# Design review: a nanobody against the repressor YvoA

Target, the bacterial HTH-type transcriptional repressor YvoA: MKARYKGIVDQFAEAIRNGEIAPGTRLPTHRHLSAQEHISLATATRVYSELEAMGLVSGETGRGTFVRERSLPAGHGVDQQTVATDVLDPEF

Starting nanobody (VHH): QVQLVETGGGLVQPGGSLRLSCTASGFELIFAAINWVRQAPGKGLEWLSGIKGIRGKKYYADSVKGRFTISRDNAKNTLYLQMNSLQPDDTAVYFCAKDDSFSGLSLSISGLDIWGQGTQVTVSS

In silico complex, binder last:
Amino acid sequence: MKARYKGIVDQFAEAIRNGEIAPGTRLPTHRHLSAQEHISLATATRVYSELEAMGLVSGETGRGTFVRERSLPAGHGVDQQTVATDVLDPEF
Amino acid sequence: QVQLVETGGGLVQPGGSLRLSCTASGFELIFAAINWVRQAPGKGLEWLSGIKGIRGKKYYADSVKGRFTISRDNAKNTLYLQMNSLQPDDTAVYFCAKDDSFSGLSLSISGLDIWGQGTQVTVSS
Repeated sequence: MKARYKGIVDQFAEAIRNGEIAPGTRLPTHRHLSAQEHISLATATRVYSELEAMGLVSGETGRGTFVRERSLPAGHGVDQQTVATDVLDPEF
Repeated sequence: QVQLVETGGGLVQPGGSLRLSCTASGFELIFAAINWVRQAPGKGLEWLSGIKGIRGKKYYADSVKGRFTISRDNAKNTLYLQMNSLQPDDTAVYFCAKDDSFSGLSLSISGLDIWGQGTQVTVSS
């Protein structure tokens, strides 16, 4: 369980950082992730909570979990090339 | 507006190789379960391979294991089937397909509702 949970978190984080999942993208429901990755619903919830704690996604009650729009002020980035000081744009 | 489009079919000689592509629109491949299926002349549908989930777990029918390789490029939203050591009985129309539900969990013929138009592969001397 712990190894599978960590691997899923890492894959999501990499996919978000490298642009495979664009900002503003709605993630699968917890039930869908649970079924697809063969993990418990509780584990799926922890995956999304961890991604939110990392600043990569945000949960919106009743609407689901979304990849955060990029913020470009200094000190915010998950990816250094996206933290240019002259752009504050959730362009996605 | 969910759409799958296969390309890359053609005529190859026995023992040859071919790579099929399936470009998806209207959904993200990285969140889906996507399948390759074929139909030989006068025969039923045969499930070949599937890939699913963020970690991209891959599955193969015994009949193609070792010869066919499924892969995907999530940034291009494109699925691939690399086919090696092709023989005349691999001649078929090849489809990519998925369950029409948002979950996209099916890795079998049963429950596949979204299909591409298919691409013809002919293996002949």

Residues are numbered sequentially along each chain, without an antibody numbering scheme. All structures and outcomes described here were computed rather than measured, and real binding may differ.

## The site

In the starting model, the nanobody lay across helices and loops of the target. From CDR1, Ile30 rested on target Ile21, while Phe31 sat among target Phe12, Ile21, Thr25, Leu27 and Pro28, a largely nonpolar patch.

In CDR2, Lys52 lay against target Gln36 and His38, hydrogen bonding to the latter. Ile54 met target Gln11, Phe12 and Glu37, and Arg55 reached target Arg4, Ile8 and Glu37. Framework Asn74 touched target Glu20, and Phe102 of CDR3 touched target Pro28.

Each step made one edit to the reference, meaning the best design up to that point.

## CDR1 and the patch around target Ile21

The first step was Ile30Asn, and the predicted verdict was a greatly impaired binder. Ile30 had made a hydrophobic contact with Ile21 in a target loop. With asparagine, the model found no reliable placement for the binder, so there were no new contacts to inspect. A polar amide is costly to remove from water, and probably gained little in return from a hydrocarbon neighbour.

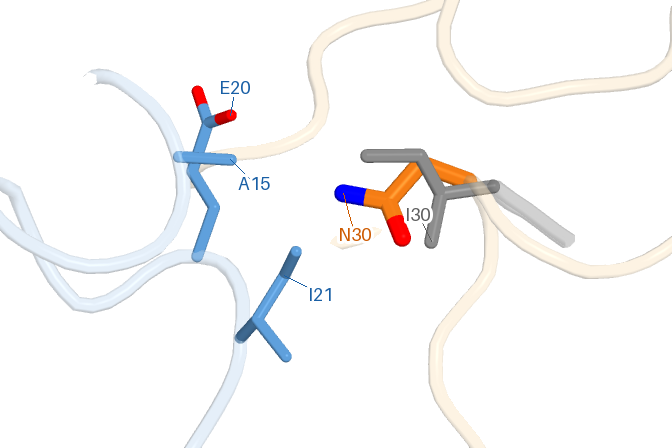
Ile30Asn is shown near target Ala15, Glu20 and Ile21, with the old side chain in gray, the new one in orange and target residues in blue. In every panel, a dashed line is a polar contact in that particular model; some don't hold up in repeat predictions, and the text doesn't count them.

The Phe31Asn variant's predicted affinity sank far below that of the reference. The binder's ring had spanned the patch from target Phe12 to Leu27 and Pro28, and the variant could not be docked with confidence. Asparagine is both smaller and more polar, so it presumably left much of that surface uncovered.

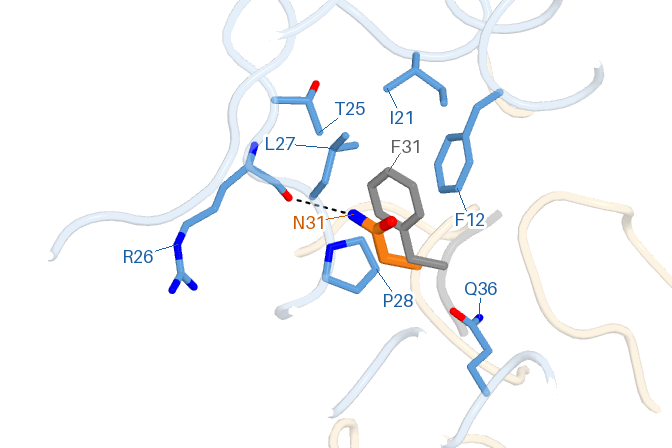
Phe31Asn is shown among target Phe12, Ile21, Thr25, Leu27 and Pro28.

Carrying Ile30Met, the nanobody was predicted to bind more weakly than the reference. Methionine kept the contact with target Ile21 and added target Ala15, but binder Phe31 lost target Thr25 and binder Lys52 came away from target Gln36. The longer, more flexible side chain may have shifted its neighbours, which suggested that shape mattered here as well as hydrophobicity.

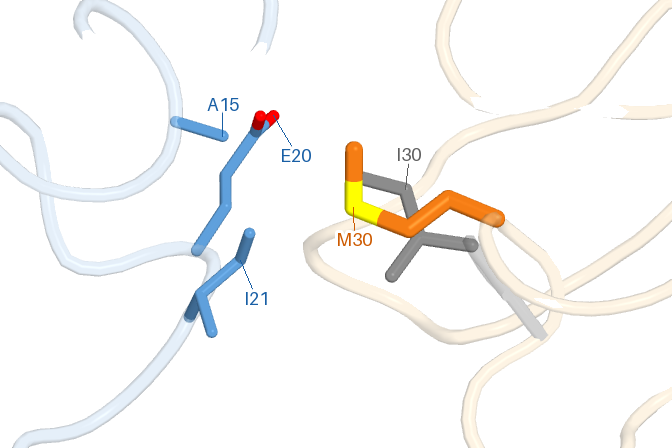
Ile30Met is shown beside target Ala15, Glu20 and Ile21.

## CDR2 along target Ile8, Phe12 and Glu37

When Arg55Gly was introduced, the modelled complex was weaker. Arg55 had formed a salt bridge with target Glu37 and lain against target Ile8 and Arg4, despite the like charge of the latter. Glycine gave no dependable binding geometry. Removing the side chain would have relieved any repulsion, but the lost packing, lost charge pairing and added loop flexibility probably cost more.

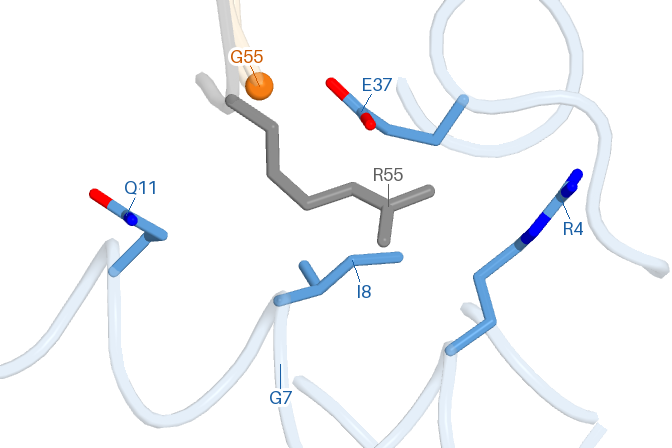
Arg55Gly, with the variant laid onto the earlier design's pose, is shown near target Arg4, Ile8 and Glu37.

Our model estimated that Ile54Glu sharply diminished binding. Ile54 had nestled against target Gln11, Phe12 and Glu37, with a backbone hydrogen bond to Glu37. The variant's position on the target was uncertain. In the old arrangement, a carboxylate would have been pressed against an aromatic ring and near another acid, a likely reason for the loss.

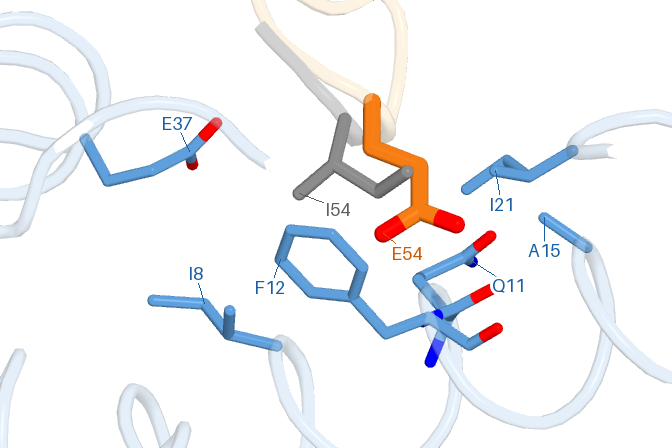
Ile54Glu, with the variant laid onto the earlier design's pose, is shown near target Gln11, Phe12 and Glu37.

For Arg55His, the computed verdict was an impaired binder. No trustworthy pose emerged to compare with the arginine's contacts. Histidine is shorter and mostly uncharged at neutral pH, so it probably could neither replace the salt bridge to target Glu37 nor offer a good nonpolar surface to target Ile8.

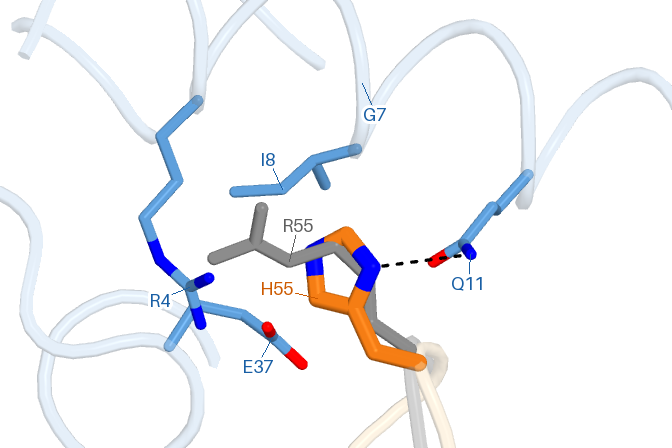
Arg55His is shown with target Arg4, Gly7, Ile8, Gln11 and Glu37.

The affinity expected of the Gly53Tyr variant fell below that of the reference. Gly53 had only grazed target Gln36 and Glu37, and with tyrosine the model did not settle on a binding mode. There may have been too little room for a ring, or the loop may have needed the backbone angles that glycine allows.

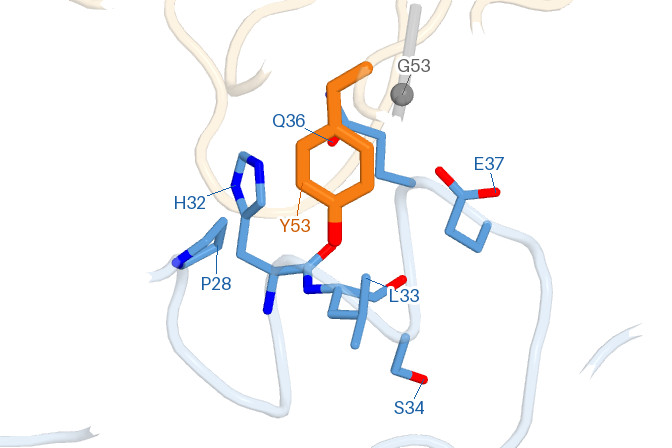
Gly53Tyr, with the variant laid onto the earlier design's pose, is shown near target His32, Leu33, Gln36 and Glu37.

## Around target Gln36 and His38

With Lys52Arg, the nanobody was predicted to bind about as well as the reference, and the edit was not kept. Lysine had touched target Gln36 and hydrogen bonded to target His38, whereas arginine held no consistent contact. Meanwhile, Leu105 of the binder's CDR3 came to rest on His38. Either the lysine's contacts were worth little or the new packing made up for them.

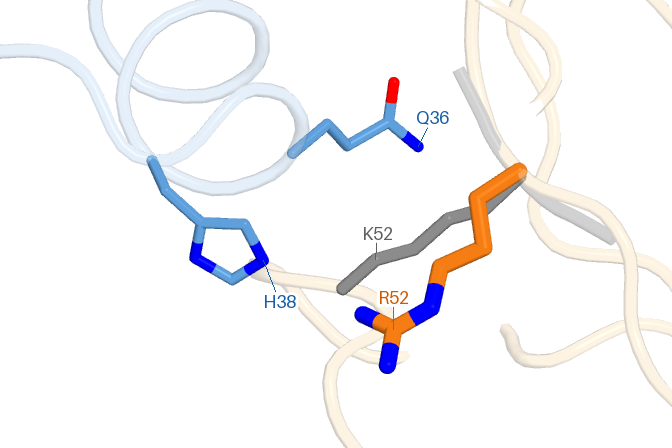
Lys52Arg is shown next to target Gln36 and His38.

When Ala33Ser was introduced in CDR1, the computed complex was essentially no different, and alanine stayed. Both side chains merely brushed target Gln36. The added hydroxyl appeared to find no useful partner, but was small enough to be tolerated.

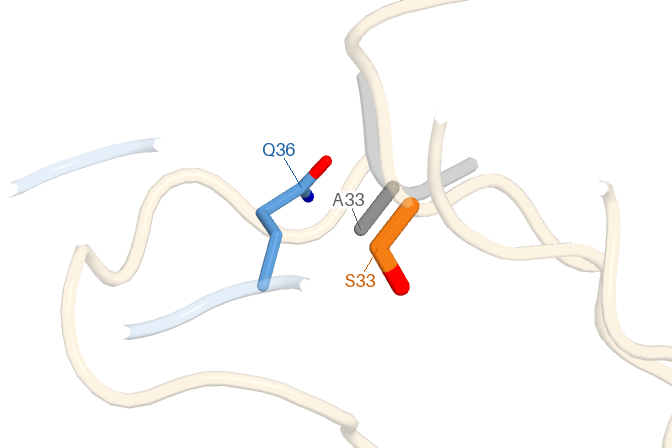
Ala33Ser is shown next to target Gln36.

## CDR1 and CDR3 from target Pro28 to Gln36

The model estimated that Phe31Thr reduced binding. The broad contact of the ring with target Phe12, Ile21, Thr25, Leu27 and Pro28 gave way to an uncertain pose. Like asparagine, threonine was probably too short and polar to cover the patch, although the contacts did not explain why its penalty was smaller.

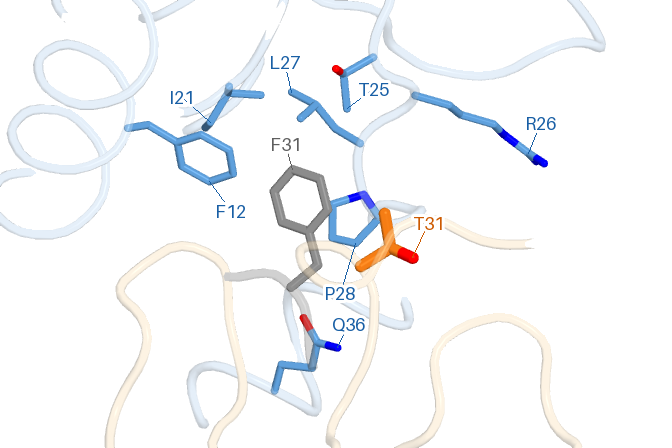
Phe31Thr is shown among target Phe12, Ile21, Thr25, Leu27 and Pro28.

For Ser101Pro, the predicted verdict was an improved binder, and it became the reference. Ser101 in CDR3 had made no lasting contact, while proline lightly touched target His32, Ala35 and Gln36. Next to it, binder Phe102 gained packing against target Arg31 and Ala35. Proline restricts the backbone, so it may have helped mainly by holding the neighbouring ring against this helix.

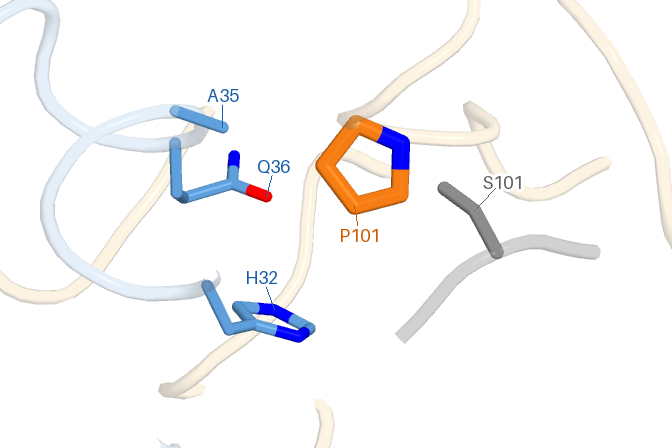
Ser101Pro, with the old binder laid onto the new pose, is shown by target His32, Ala35 and Gln36.

The Ala32Glu variant's predicted affinity rose above that of the new reference, and the edit was carried forward with Ser101Pro. Ala32 in CDR1 had scarcely reached target Gln36, whereas the longer glutamate formed a hydrogen bond with target His32. In exchange, binder Phe31 lost a backbone hydrogen bond to that histidine, and binder Arg55 lost its salt bridge to target Glu37. A carboxylate is a good acceptor for a histidine NH, and this pairing apparently outweighed the losses.

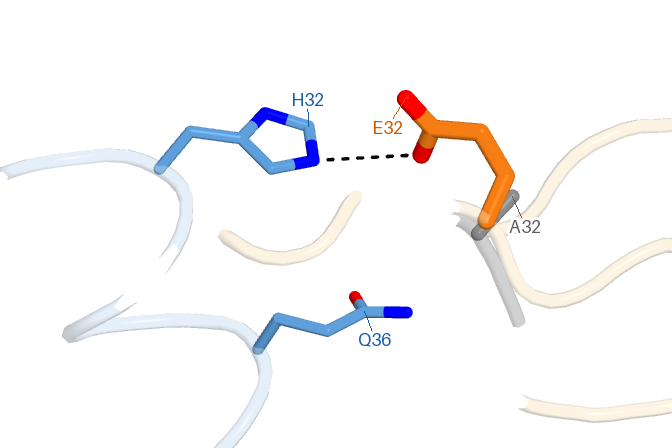
Ala32Glu is shown with target His32 and Gln36.

## The nonpolar surface around target Phe12 and Ile8

Carrying Ile54Phe, the nanobody was expected to be a much weaker binder than the reference. Phenylalanine retained the isoleucine's contacts with target Gln11 and Phe12 and added target Ile8, Leu33 and Glu37. Binder Glu28 also gained a contact with target Thr25. These gains did not explain the result. The rigid ring may have crowded a space better suited to isoleucine, since touching more residues need not mean fitting better.

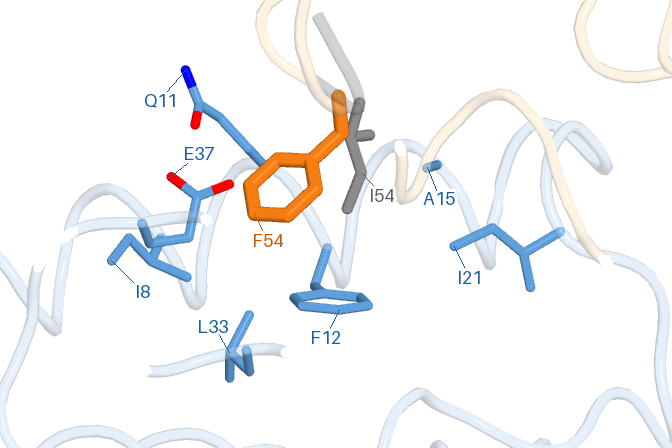
Ile54Phe is shown among target Ile8, Gln11, Phe12, Leu33 and Glu37.

When Phe31Ile was introduced, the modelled complex was far weaker. Isoleucine still met target Phe12 and Pro28 and kept a backbone hydrogen bond to target Gln36, but no longer reached target Ile21, Thr25 or Leu27. Binder Asn74 also lost a hydrogen bond to target Glu20. Taken with the asparagine and threonine variants, this suggested that the patch needed the reach and flat face of the ring, beyond simple hydrophobicity.

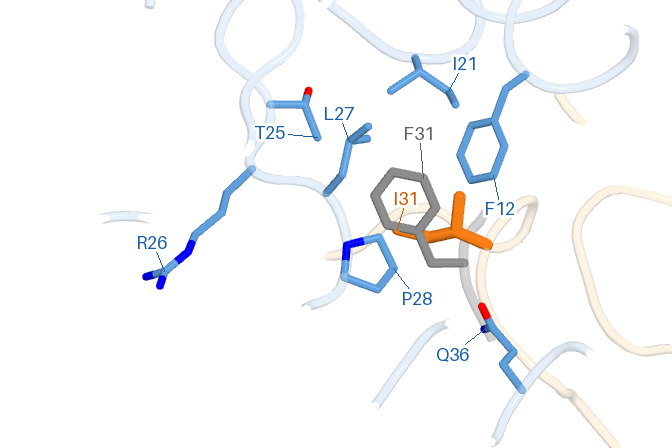
Phe31Ile is shown among target Phe12, Ile21, Thr25, Leu27, Pro28 and Gln36.

Our model estimated that Arg55Leu boosted binding, and the edit joined the reference. Having lost its salt bridge when Ala32Glu came in, Arg55 was by now only skimming target Gln11. Leucine settled against Gly7, Ile8 and Gln11 on the target helix. It probably supplied nonpolar packing that glycine and histidine could not, while removing a positive charge from the vicinity of target Arg4. Those earlier edits were made while the salt bridge still existed, however, so leucine's advantage may have depended on the changed background.

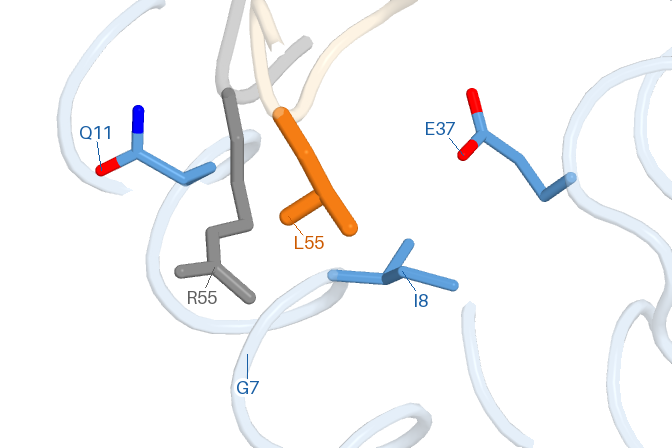
Arg55Leu, with the old binder laid onto the new pose, is shown by target Gly7, Ile8, Gln11 and Glu37.

## CDR1 opposite target His32

For Glu32Arg, the computed verdict was a severely impaired binder. Glutamate had hydrogen bonded to target His32, and with arginine the model could not place the nanobody reliably. A bulkier, positive donor had replaced a negative acceptor, which probably broke the pairing and may also have crowded a spot where alanine had fitted.

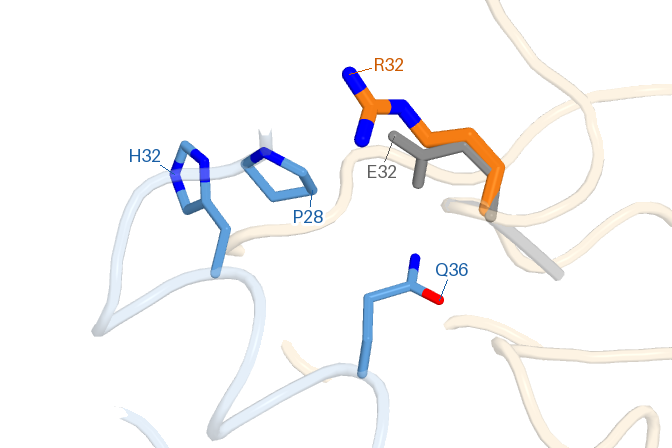
Glu32Arg is shown near target Pro28, His32 and Gln36.

## The whole interface

The best design overall was Ala32Glu + Arg55Leu + Ser101Pro: QVQLVETGGGLVQPGGSLRLSCTASGFELIFEAINWVRQAPGKGLEWLSGIKGILGKKYYADSVKGRFTISRDNAKNTLYLQMNSLQPDDTAVYFCAKDDPFSGLSLSISGLDIWGQGTQVTVSS

It was predicted to bind far better than the starting nanobody, and its interface was modelled with confidence. Binder Pro101 lay against target His32, Ala35 and Gln36, and binder Phe102 against target Arg31, His32 and Ala35.

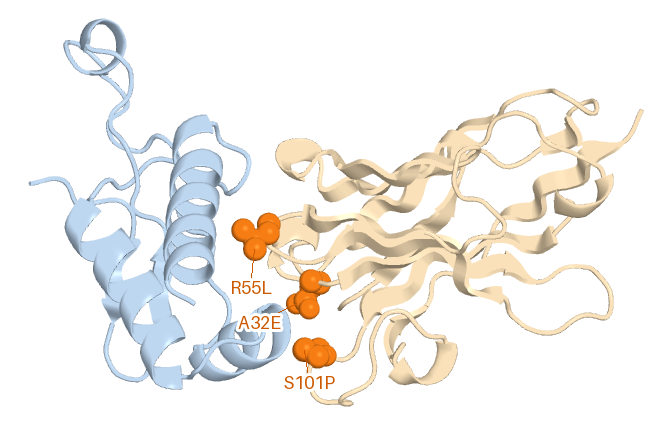
The whole final complex is shown with the target in pale blue, the binder in pale orange and the side chains that differ from the start as orange spheres.

Against this target, the predictions favored a closely fitted nonpolar core. That meant an aromatic ring at binder position 31 across target Phe12, Ile21, Leu27 and Pro28, with isoleucine at position 30 against target Ile21 and at position 54 against target Gln11 and Phe12. Around the core, they favored an acidic hydrogen bond acceptor at position 32 for target His32, proline at position 101 and, with those in place, an aliphatic side chain at position 55 against target Gly7, Ile8 and Gln11. Binder Asn74 and Phe102 also made contacts but were never edited, while positions 33 and 52 accepted conservative changes without gain.

The predictions disfavored polar or charged replacements at binder positions 30, 31 and 54, and also the differently shaped hydrophobic residues tried there, even when these added contacts. They likewise argued against tyrosine in place of Gly53, glycine or histidine at position 55, and arginine at position 32.